# Mutating a minibinder against a cupin domain-containing protein

The surface covered by the binder consisted of an exposed β-strand, a helix beside it and the neighboring loops, all part of a cupin domain-containing protein. The 94-residue minibinder paired its second strand with the target's strand and laid its third helix alongside. Nothing was tested at the bench, so the structures and all changes in binding are a model's predictions.

Target sequence: MAQEYIKFNDTIIHQPDEFSESFASTSTNDSGRTQDGVAHNTFMFTVENFSFKATHMHPWESAQIMQMIVGQQRFKAHYFSPYYGAWRDDYFYVSQGSISAKTLELGAEDLTDLSFNMICINPL

Starting binder sequence: SPDDEELLRRAKAVFELAEENGFTLTFSPAQDQEQRVETPEEAIEFARAARSLTVSFDNAKVGPGAAPAILAILFTLIILARRFRRLERERRDQ

Predicted complex (target, then binder):
Amino acid sequence: MAQEYIKFNDTIIHQPDEFSESFASTSTNDSGRTQDGVAHNTFMFTVENFSFKATHMHPWESAQIMQMIVGQQRFKAHYFSPYYGAWRDDYFYVSQGSISAKTLELGAEDLTDLSFNMICINPL
Amino acid sequence: SPDDEELLRRAKAVFELAEENGFTLTFSPAQDQEQRVETPEEAIEFARAARSLTVSFDNAKVGPGAAPAILAILFTLIILARRFRRLERERRDQ
């Protein structure tokens, strides 16, 4: 059985410890009733959002990911979508994120942790 | 001491670079606690005892060149923290 890996921009990156799906939806402000009394819900756009957390990365591993997400309008991800029940490709962006290093943990002094949410550009 | 003053100057320069680029520096001096660094003097003081150092970014405020700057700031602060801790240990052993 072939092993699937998460890829950013067609490159296998350090696999995350957390990759959790959530959904973000947007409603328009056009909601209301027509003159015949029928309520019309506005068009909603829903996108997949993933919480990405990776720990104990070598500096060059975290640098690779950071160069793809920081100040970038978008990047391609190969990922498993629980919504679609399948591995797929789509484009994502990051709004905010953080990178940290542990200063007192023996044996992990130069390793980094990276955390961010990745938001799909395309709606479901 | 002269070594402490040099470490503080370097920490100040790194803190100012982070501020200029819109990065947020936080330190975790104990588990499940984070403190935002408000001054350069705080950066070196927290690095002495911090379990982790964190740089946060907001893509609304930064461009693609920010990634190397973030990494440089993070690892410079780690190096300064280690130098400071080493100097403190050497003083105790005298």

Every mutation was made in the binder. Each variant was built on, and compared with, the baseline, meaning the best design up to that point.

## F57S and L71I

Predicted affinity fell steeply with F57S and L71I, and the variant could not be placed reliably on the target. Binder Phe57, on the second strand, had rested against target Met66, Val70, Val94, Gln96 and Gly97, while its backbone hydrogen-bonded to Gly97. Binder Leu71, on the third helix, had touched target Ala63. Serine is too small and polar to replace a ring in such a nonpolar site, a likely cause, although the two mutations were not separated.

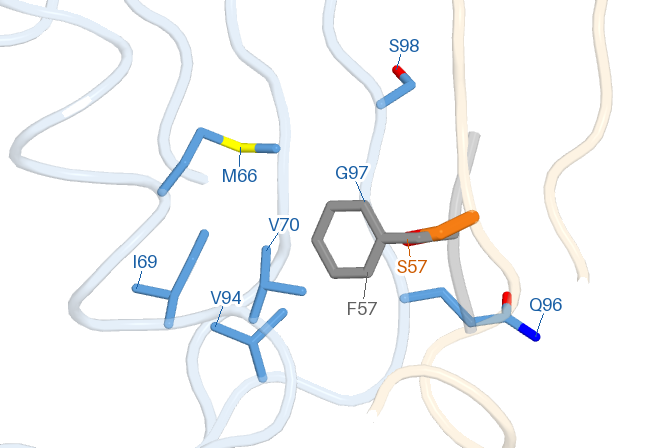
F57S is overlaid on the earlier pose near target Met66, Val70 and Val94, with the old side chain gray, the new one orange and target residues blue. Dashes in these pictures mark polar contacts in a single prediction; the text follows the consensus of the predictions, so the two can differ.

## S56L and F57N

The pair S56L and F57N also made predicted binding much weaker, leaving no dependable pose. Binder Ser56 had only grazed target Gly97 and Ser98, so the extensive contacts of Phe57 seem the greater loss. Asparagine offers a polar amide where the ring had met methionine and valines, though a penalty from the added leucine cannot be excluded.

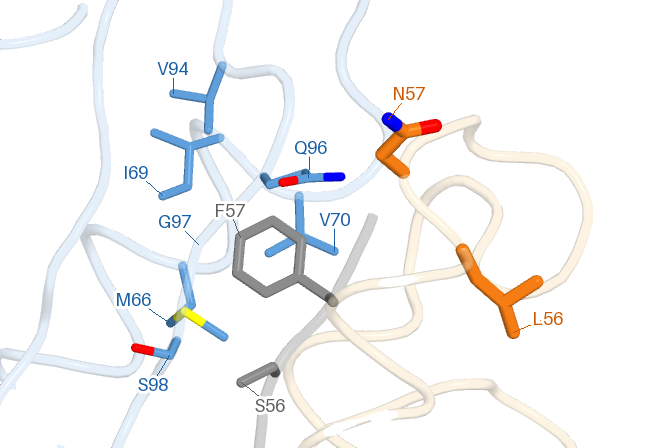
S56L and F57N are overlaid on the earlier pose beside target Met66, Val70, Gly97 and Ser98.

## L74Q

With L74Q, predicted affinity fell. Leu74, on the binder's third helix, had covered target Ile99, Ser100 and Ala101. Glutamine kept Ile99, reached Thr112 and hydrogen-bonded to Ser62 of the target, but let go of Ser100 and Ala101. Contacts elsewhere shifted in both directions. The new bond probably did not repay the cost of drawing a polar group out of water.

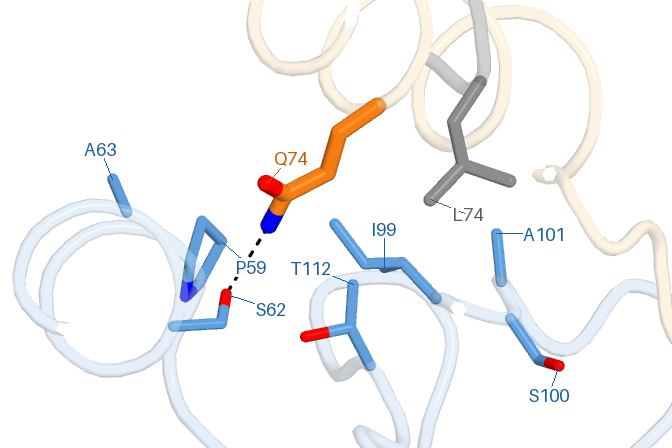
L74Q is shown among target Ser62, Ile99, Ala101 and Thr112.

## L74M

L74M left predicted binding about where it had been. Methionine touched target Pro59, Ile99 and Thr112, giving up leucine's contacts with Ser100 and Ala101. This looks like an even trade between nonpolar side chains of similar size, and the starting design remained the baseline.

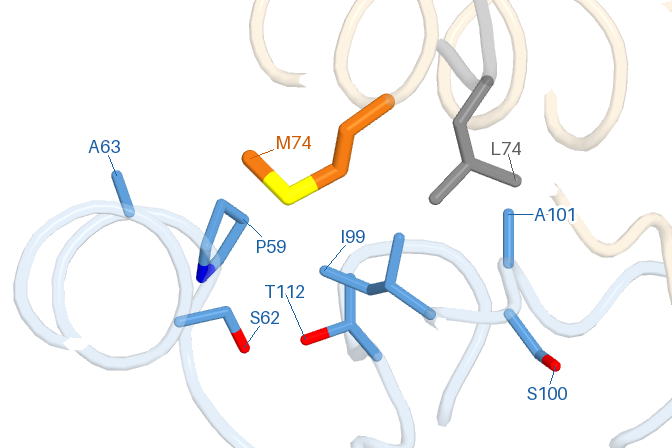
L74M appears with target Pro59, Ile99, Ala101 and Thr112.

## N59L

A large drop in predicted affinity followed N59L, and the model no longer settled on a binding position. Asn59, in the loop after the binder's second strand, had hydrogen-bonded to the backbone of target Ile69, Gly71 and Val94, with its own backbone bonded to Ser95. An asparagine side chain can both donate and accept hydrogen bonds, whereas leucine's can do neither. Because this mutation stood alone, the result points to the amide as an anchor between the target's helix and strand.

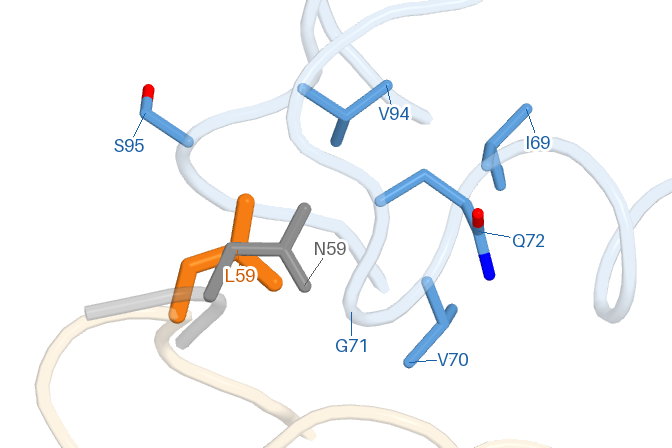
N59L is drawn beside target Ile69, Gly71, Val94 and Ser95.

## Q31P

Predicted affinity rose with Q31P, which entered the baseline. This binder loop position had no lasting contact with the target as either glutamine or proline, and the only interface change was that binder Pro64 left target Gly71. The contacts therefore do not explain the gain. Proline restricts backbone motion and may have steadied the loop.

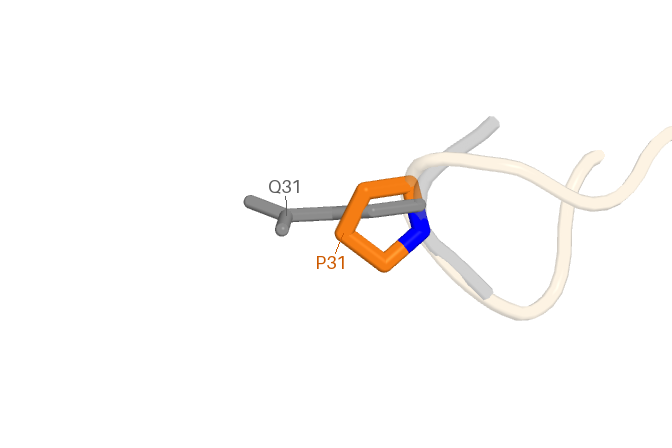
Q31P is shown with no target residue near enough to draw.

## L71D

L71D gave weaker predicted binding. Aspartate hydrogen-bonded to target Gln67 in place of leucine's contact with Ala63. Some contacts were gained elsewhere, but binder Ala67, Leu74 and Phe75 parted from target Val70, Ala101 and Pro59, respectively. A charge on this largely nonpolar helix face plausibly cost more than its hydrogen bond returned.

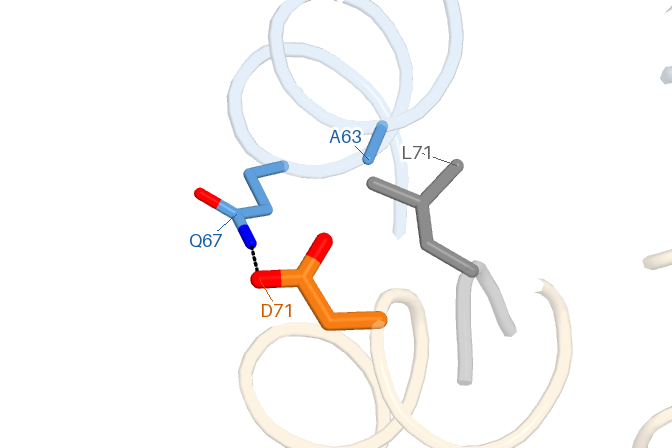
L71D is shown near target Ala63 and Gln67, with the old binder overlaid on the new pose.

## A50R and F57P

Combining A50R with F57P sharply lowered predicted affinity, and no trustworthy complex emerged. Binder Ala50, in a loop, had only brushed target Thr103 and Leu104. Proline at 57 removed both the aromatic ring and the backbone NH used in strand pairing. Every replacement of Phe57 came with a second mutation, but their shared outcome suggests that the ring mattered.

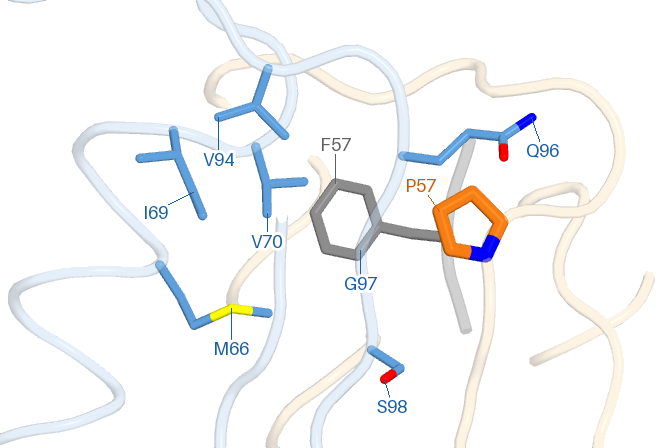
F57P is overlaid on the earlier pose among target Met66, Val70, Val94 and Gly97.

## I78V

Predicted binding became stronger with I78V, and the mutation was kept. On the binder's third helix, isoleucine had touched target Ala101, while valine met Leu104 instead. Binder Arg82 gained hydrogen bonds to the backbone of target Thr103 and Ala108, and binder Arg86 reached target Leu106. Removing one methyl group may have let the helix settle better against this target loop while retaining a nonpolar contact.

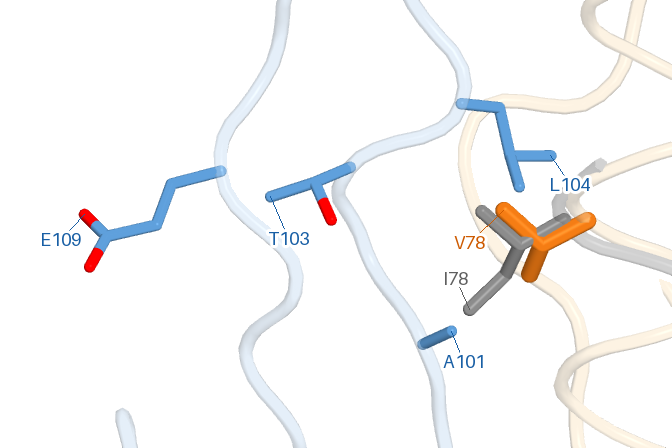
I78V is pictured with target Ala101, Thr103, Leu104 and Glu109.

## L8E and L74F

Together, L8E and L74F raised predicted affinity, and both were carried forward. Position 8, on the binder's first helix, had no steady target contact before or after. Phe74 retained leucine's contacts with target Ile99, Ser100 and Ala101 and added Thr112. Binder Arg51 gained a backbone hydrogen bond to target Leu104, and binder Phe57 and Leu71 reached target Ile69 and Met66, respectively, though some other contacts lapsed. A broad ring could fill this site more completely, but this variant alone could not assign the credit.

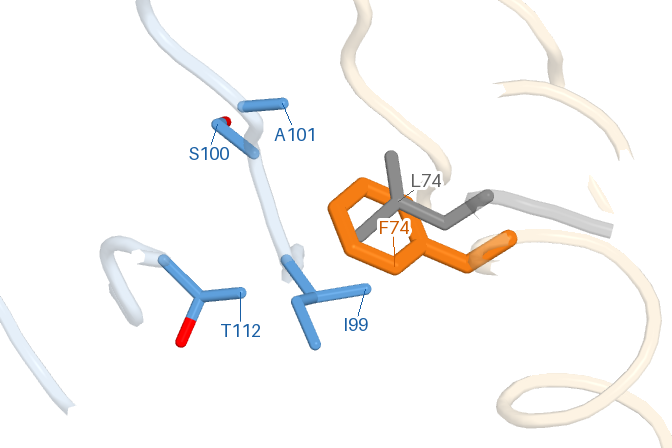
L74F is shown against target Ile99, Ser100, Ala101 and Thr112.

## L53M

L53M made little difference to predicted affinity and was not kept. Both residues held the same backbone hydrogen bond from the binder's second strand to target Ala101. Such a bond does not involve the side chain, which may explain why a similar nonpolar residue served equally well.

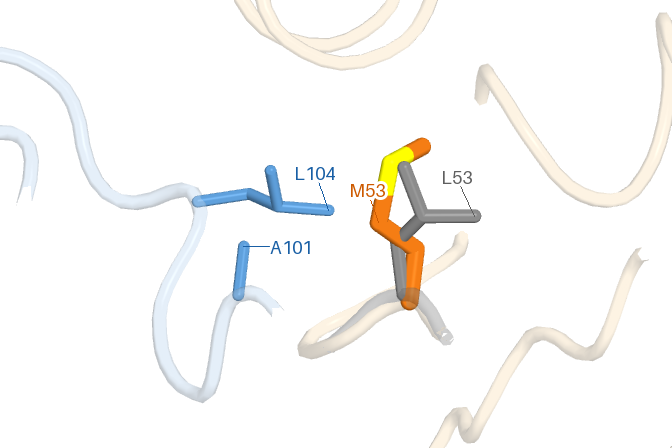
L53M is drawn near target Ala101 and Leu104.

## P31S and E42D

Predicted affinity declined with P31S and E42D, so the baseline stood. Neither the binder's loop position 31 nor position 42 on its second helix held a steady target contact, leaving no explanation at the interface. Losing proline fits the earlier gain from Q31P, but aspartate also favors helices less than glutamate does, so either mutation could have contributed.

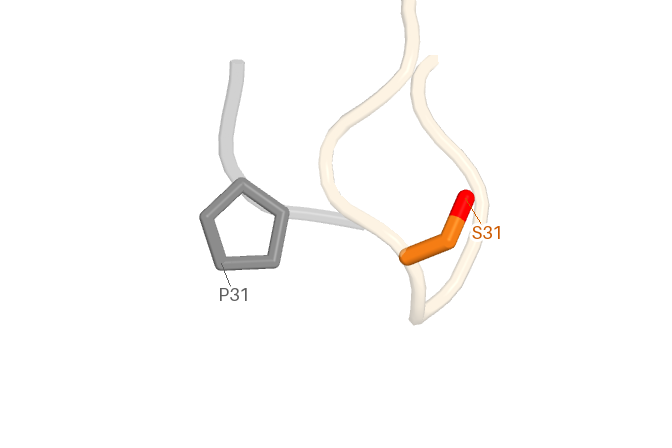
P31S is shown with the old binder overlaid on the new pose and no target residue within drawing range.

## R89W

After R89W, predicted binding was essentially unchanged, and arginine was retained. Both side chains, near the end of the binder's third helix, lay against target Leu106. Binder Arg82 lost Leu106 but gained hydrogen bonds to the backbone of target Thr103 and Glu109, and binder Leu53 reached target Leu104. Arginine's hydrocarbon stem may already have supplied what a tryptophan ring could offer here.

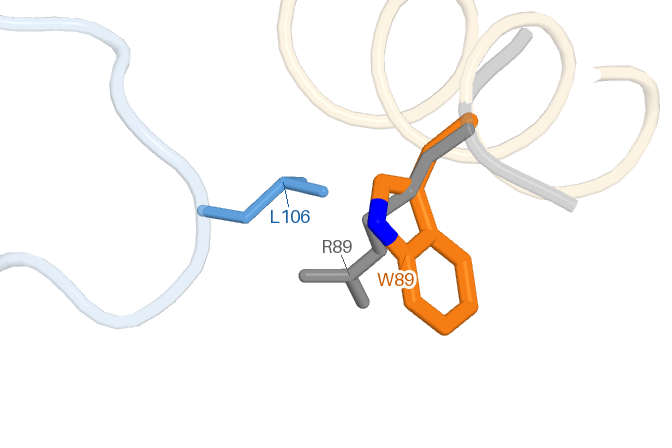
R89W appears beside target Leu106.

## F74T

F74T weakened predicted binding greatly. Of the ring's target partners, threonine kept only Ile99, losing Ser100, Ala101 and Thr112. Binder Ala67, Leu71 and Phe75 also lost contacts, and new hydrogen bonds from binder Ala50 and Arg51 to target Thr103 did not compensate. A short, polar side chain probably left the site underfilled.

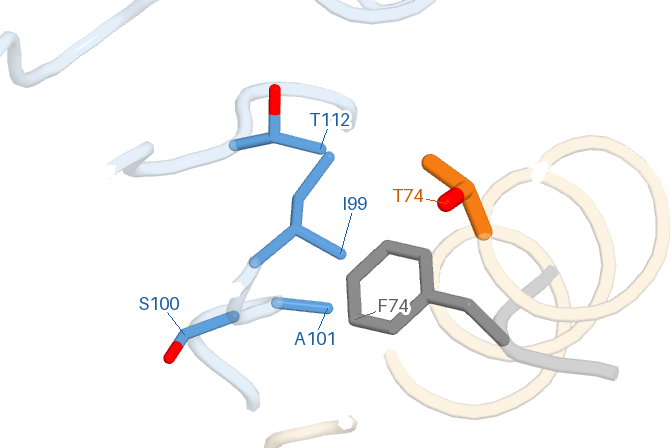
F74T is set against target Ile99, Ser100, Ala101 and Thr112.

## F75Y

Predicted affinity held level with F75Y, which was not adopted. From the binder's third helix, tyrosine touched target Pro59 and Thr112 just as phenylalanine had. The shared ring apparently did the work, while the added hydroxyl found no steady partner on the target.

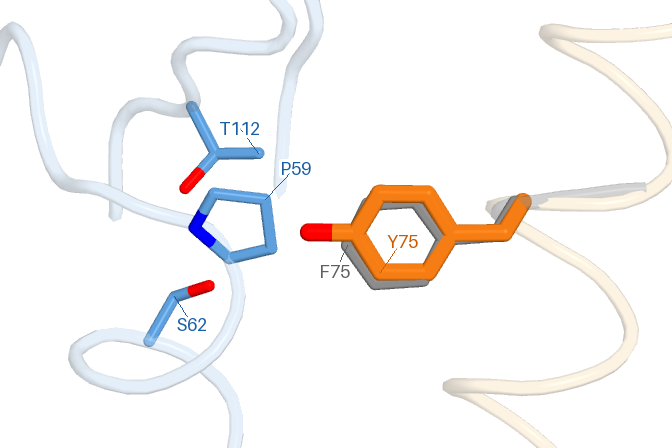
F75Y is pictured with target Pro59, Ser62 and Thr112.

## F74M

With F74M, predicted affinity fell a long way. Methionine touched target Ile99 and Ser100 but not Ala101 or Thr112, and binder Arg82 and Arg89 both left target Leu106. Methionine had earlier matched leucine, but here it was compared with phenylalanine. Since binder Glu8 remained in place, this variant isolated the ring's value and suggests that L74F drove the earlier joint gain, perhaps by covering the site with a broad, rigid surface.

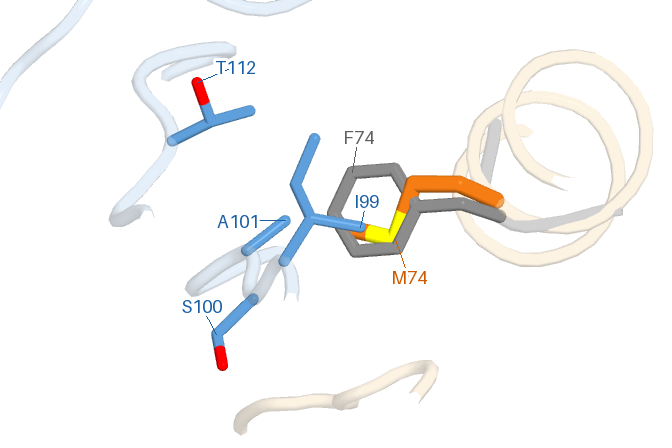
F74M is shown among target Ile99, Ser100, Ala101 and Thr112.

## V78A

Much weaker predicted binding resulted from V78A. Valine had rested on target Leu104, which alanine scarcely reached. Binder Arg82 shifted from target Leu106 toward Thr103 and Leu104. Taken with I78V, this suggests a narrow size preference, with isoleucine somewhat too large and alanine too small to fill the space.

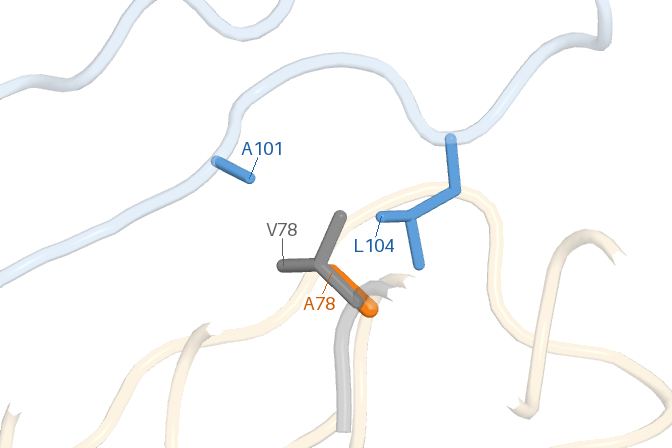
V78A is drawn with target Ala101 and Leu104.

## L17R and D58N

L17R and D58N produced no appreciable change in predicted affinity, and neither was kept. Position 17, on the binder's first helix, had no steady target contact with either side chain. On the second strand, Asn58 still touched target Gln96 but lacked aspartate's hydrogen bond to it, while binder Arg82 gained a bond to the backbone of target Thr103. The bond to Gln96 thus seemed dispensable, unless other changes masked its loss.

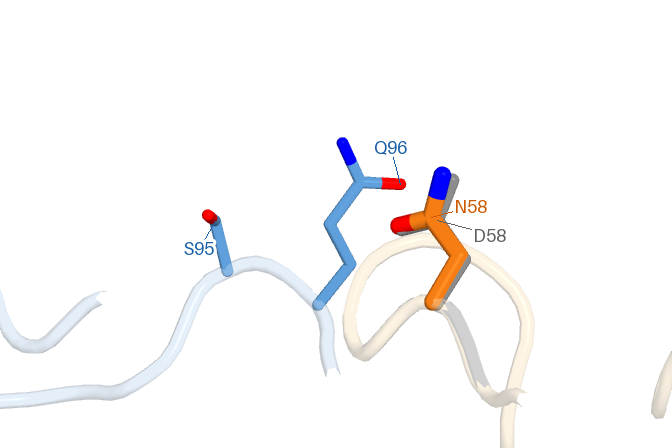
D58N appears next to target Ser95 and Gln96.

## The resulting design

The best design overall carried L8E, Q31P, L74F and I78V. Its predicted binding was far stronger than that of the starting design, and its interface was modelled with confidence.

Final binder sequence: SPDDEELERRAKAVFELAEENGFTLTFSPAPDQEQRVETPEEAIEFARAARSLTVSFDNAKVGPGAAPAILAIFFTLVILARRFRRLERERRDQ

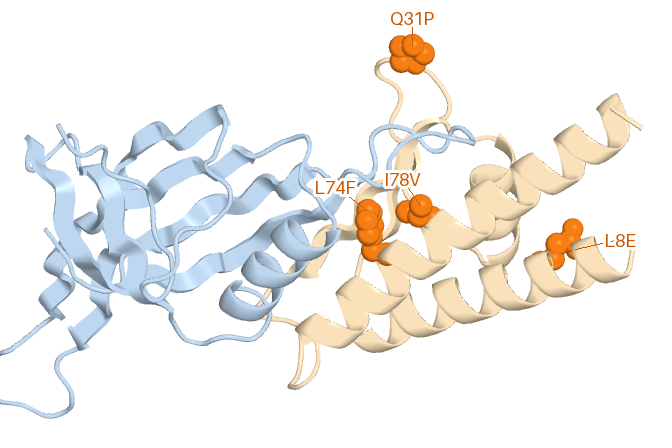
The whole final complex shows the target in pale blue, the binder in pale orange and the side chains that differ from the start as orange spheres.

## What this target wants from a binder

The predictions favored a binder strand paired backbone to backbone with target Gly97, Ile99 and Ala101. At its end, they favored Asn59 to hydrogen-bond with the target's backbone, and probably an aromatic residue at 57 against target Met66, Ile69, Val70 and Val94.

On the binder's third helix, the preferred residues were phenylalanine at 74 over target Ile99 to Ala101, valine at 78 against target Leu104, leucine rather than aspartate at 71, and either phenylalanine or tyrosine at 75. Binder Arg82 formed a salt bridge with target Asp110, though no variant tested its worth. Away from the interface, proline was favored at binder position 31, while positions 53 and 89 tolerated the replacements tried.

The predictions argued against removing the amide at 59 or the rings at 57 and 74, and against shrinking 78 to alanine. They also disfavored polar side chains at 71 and 74, even when these made a new hydrogen bond to the target.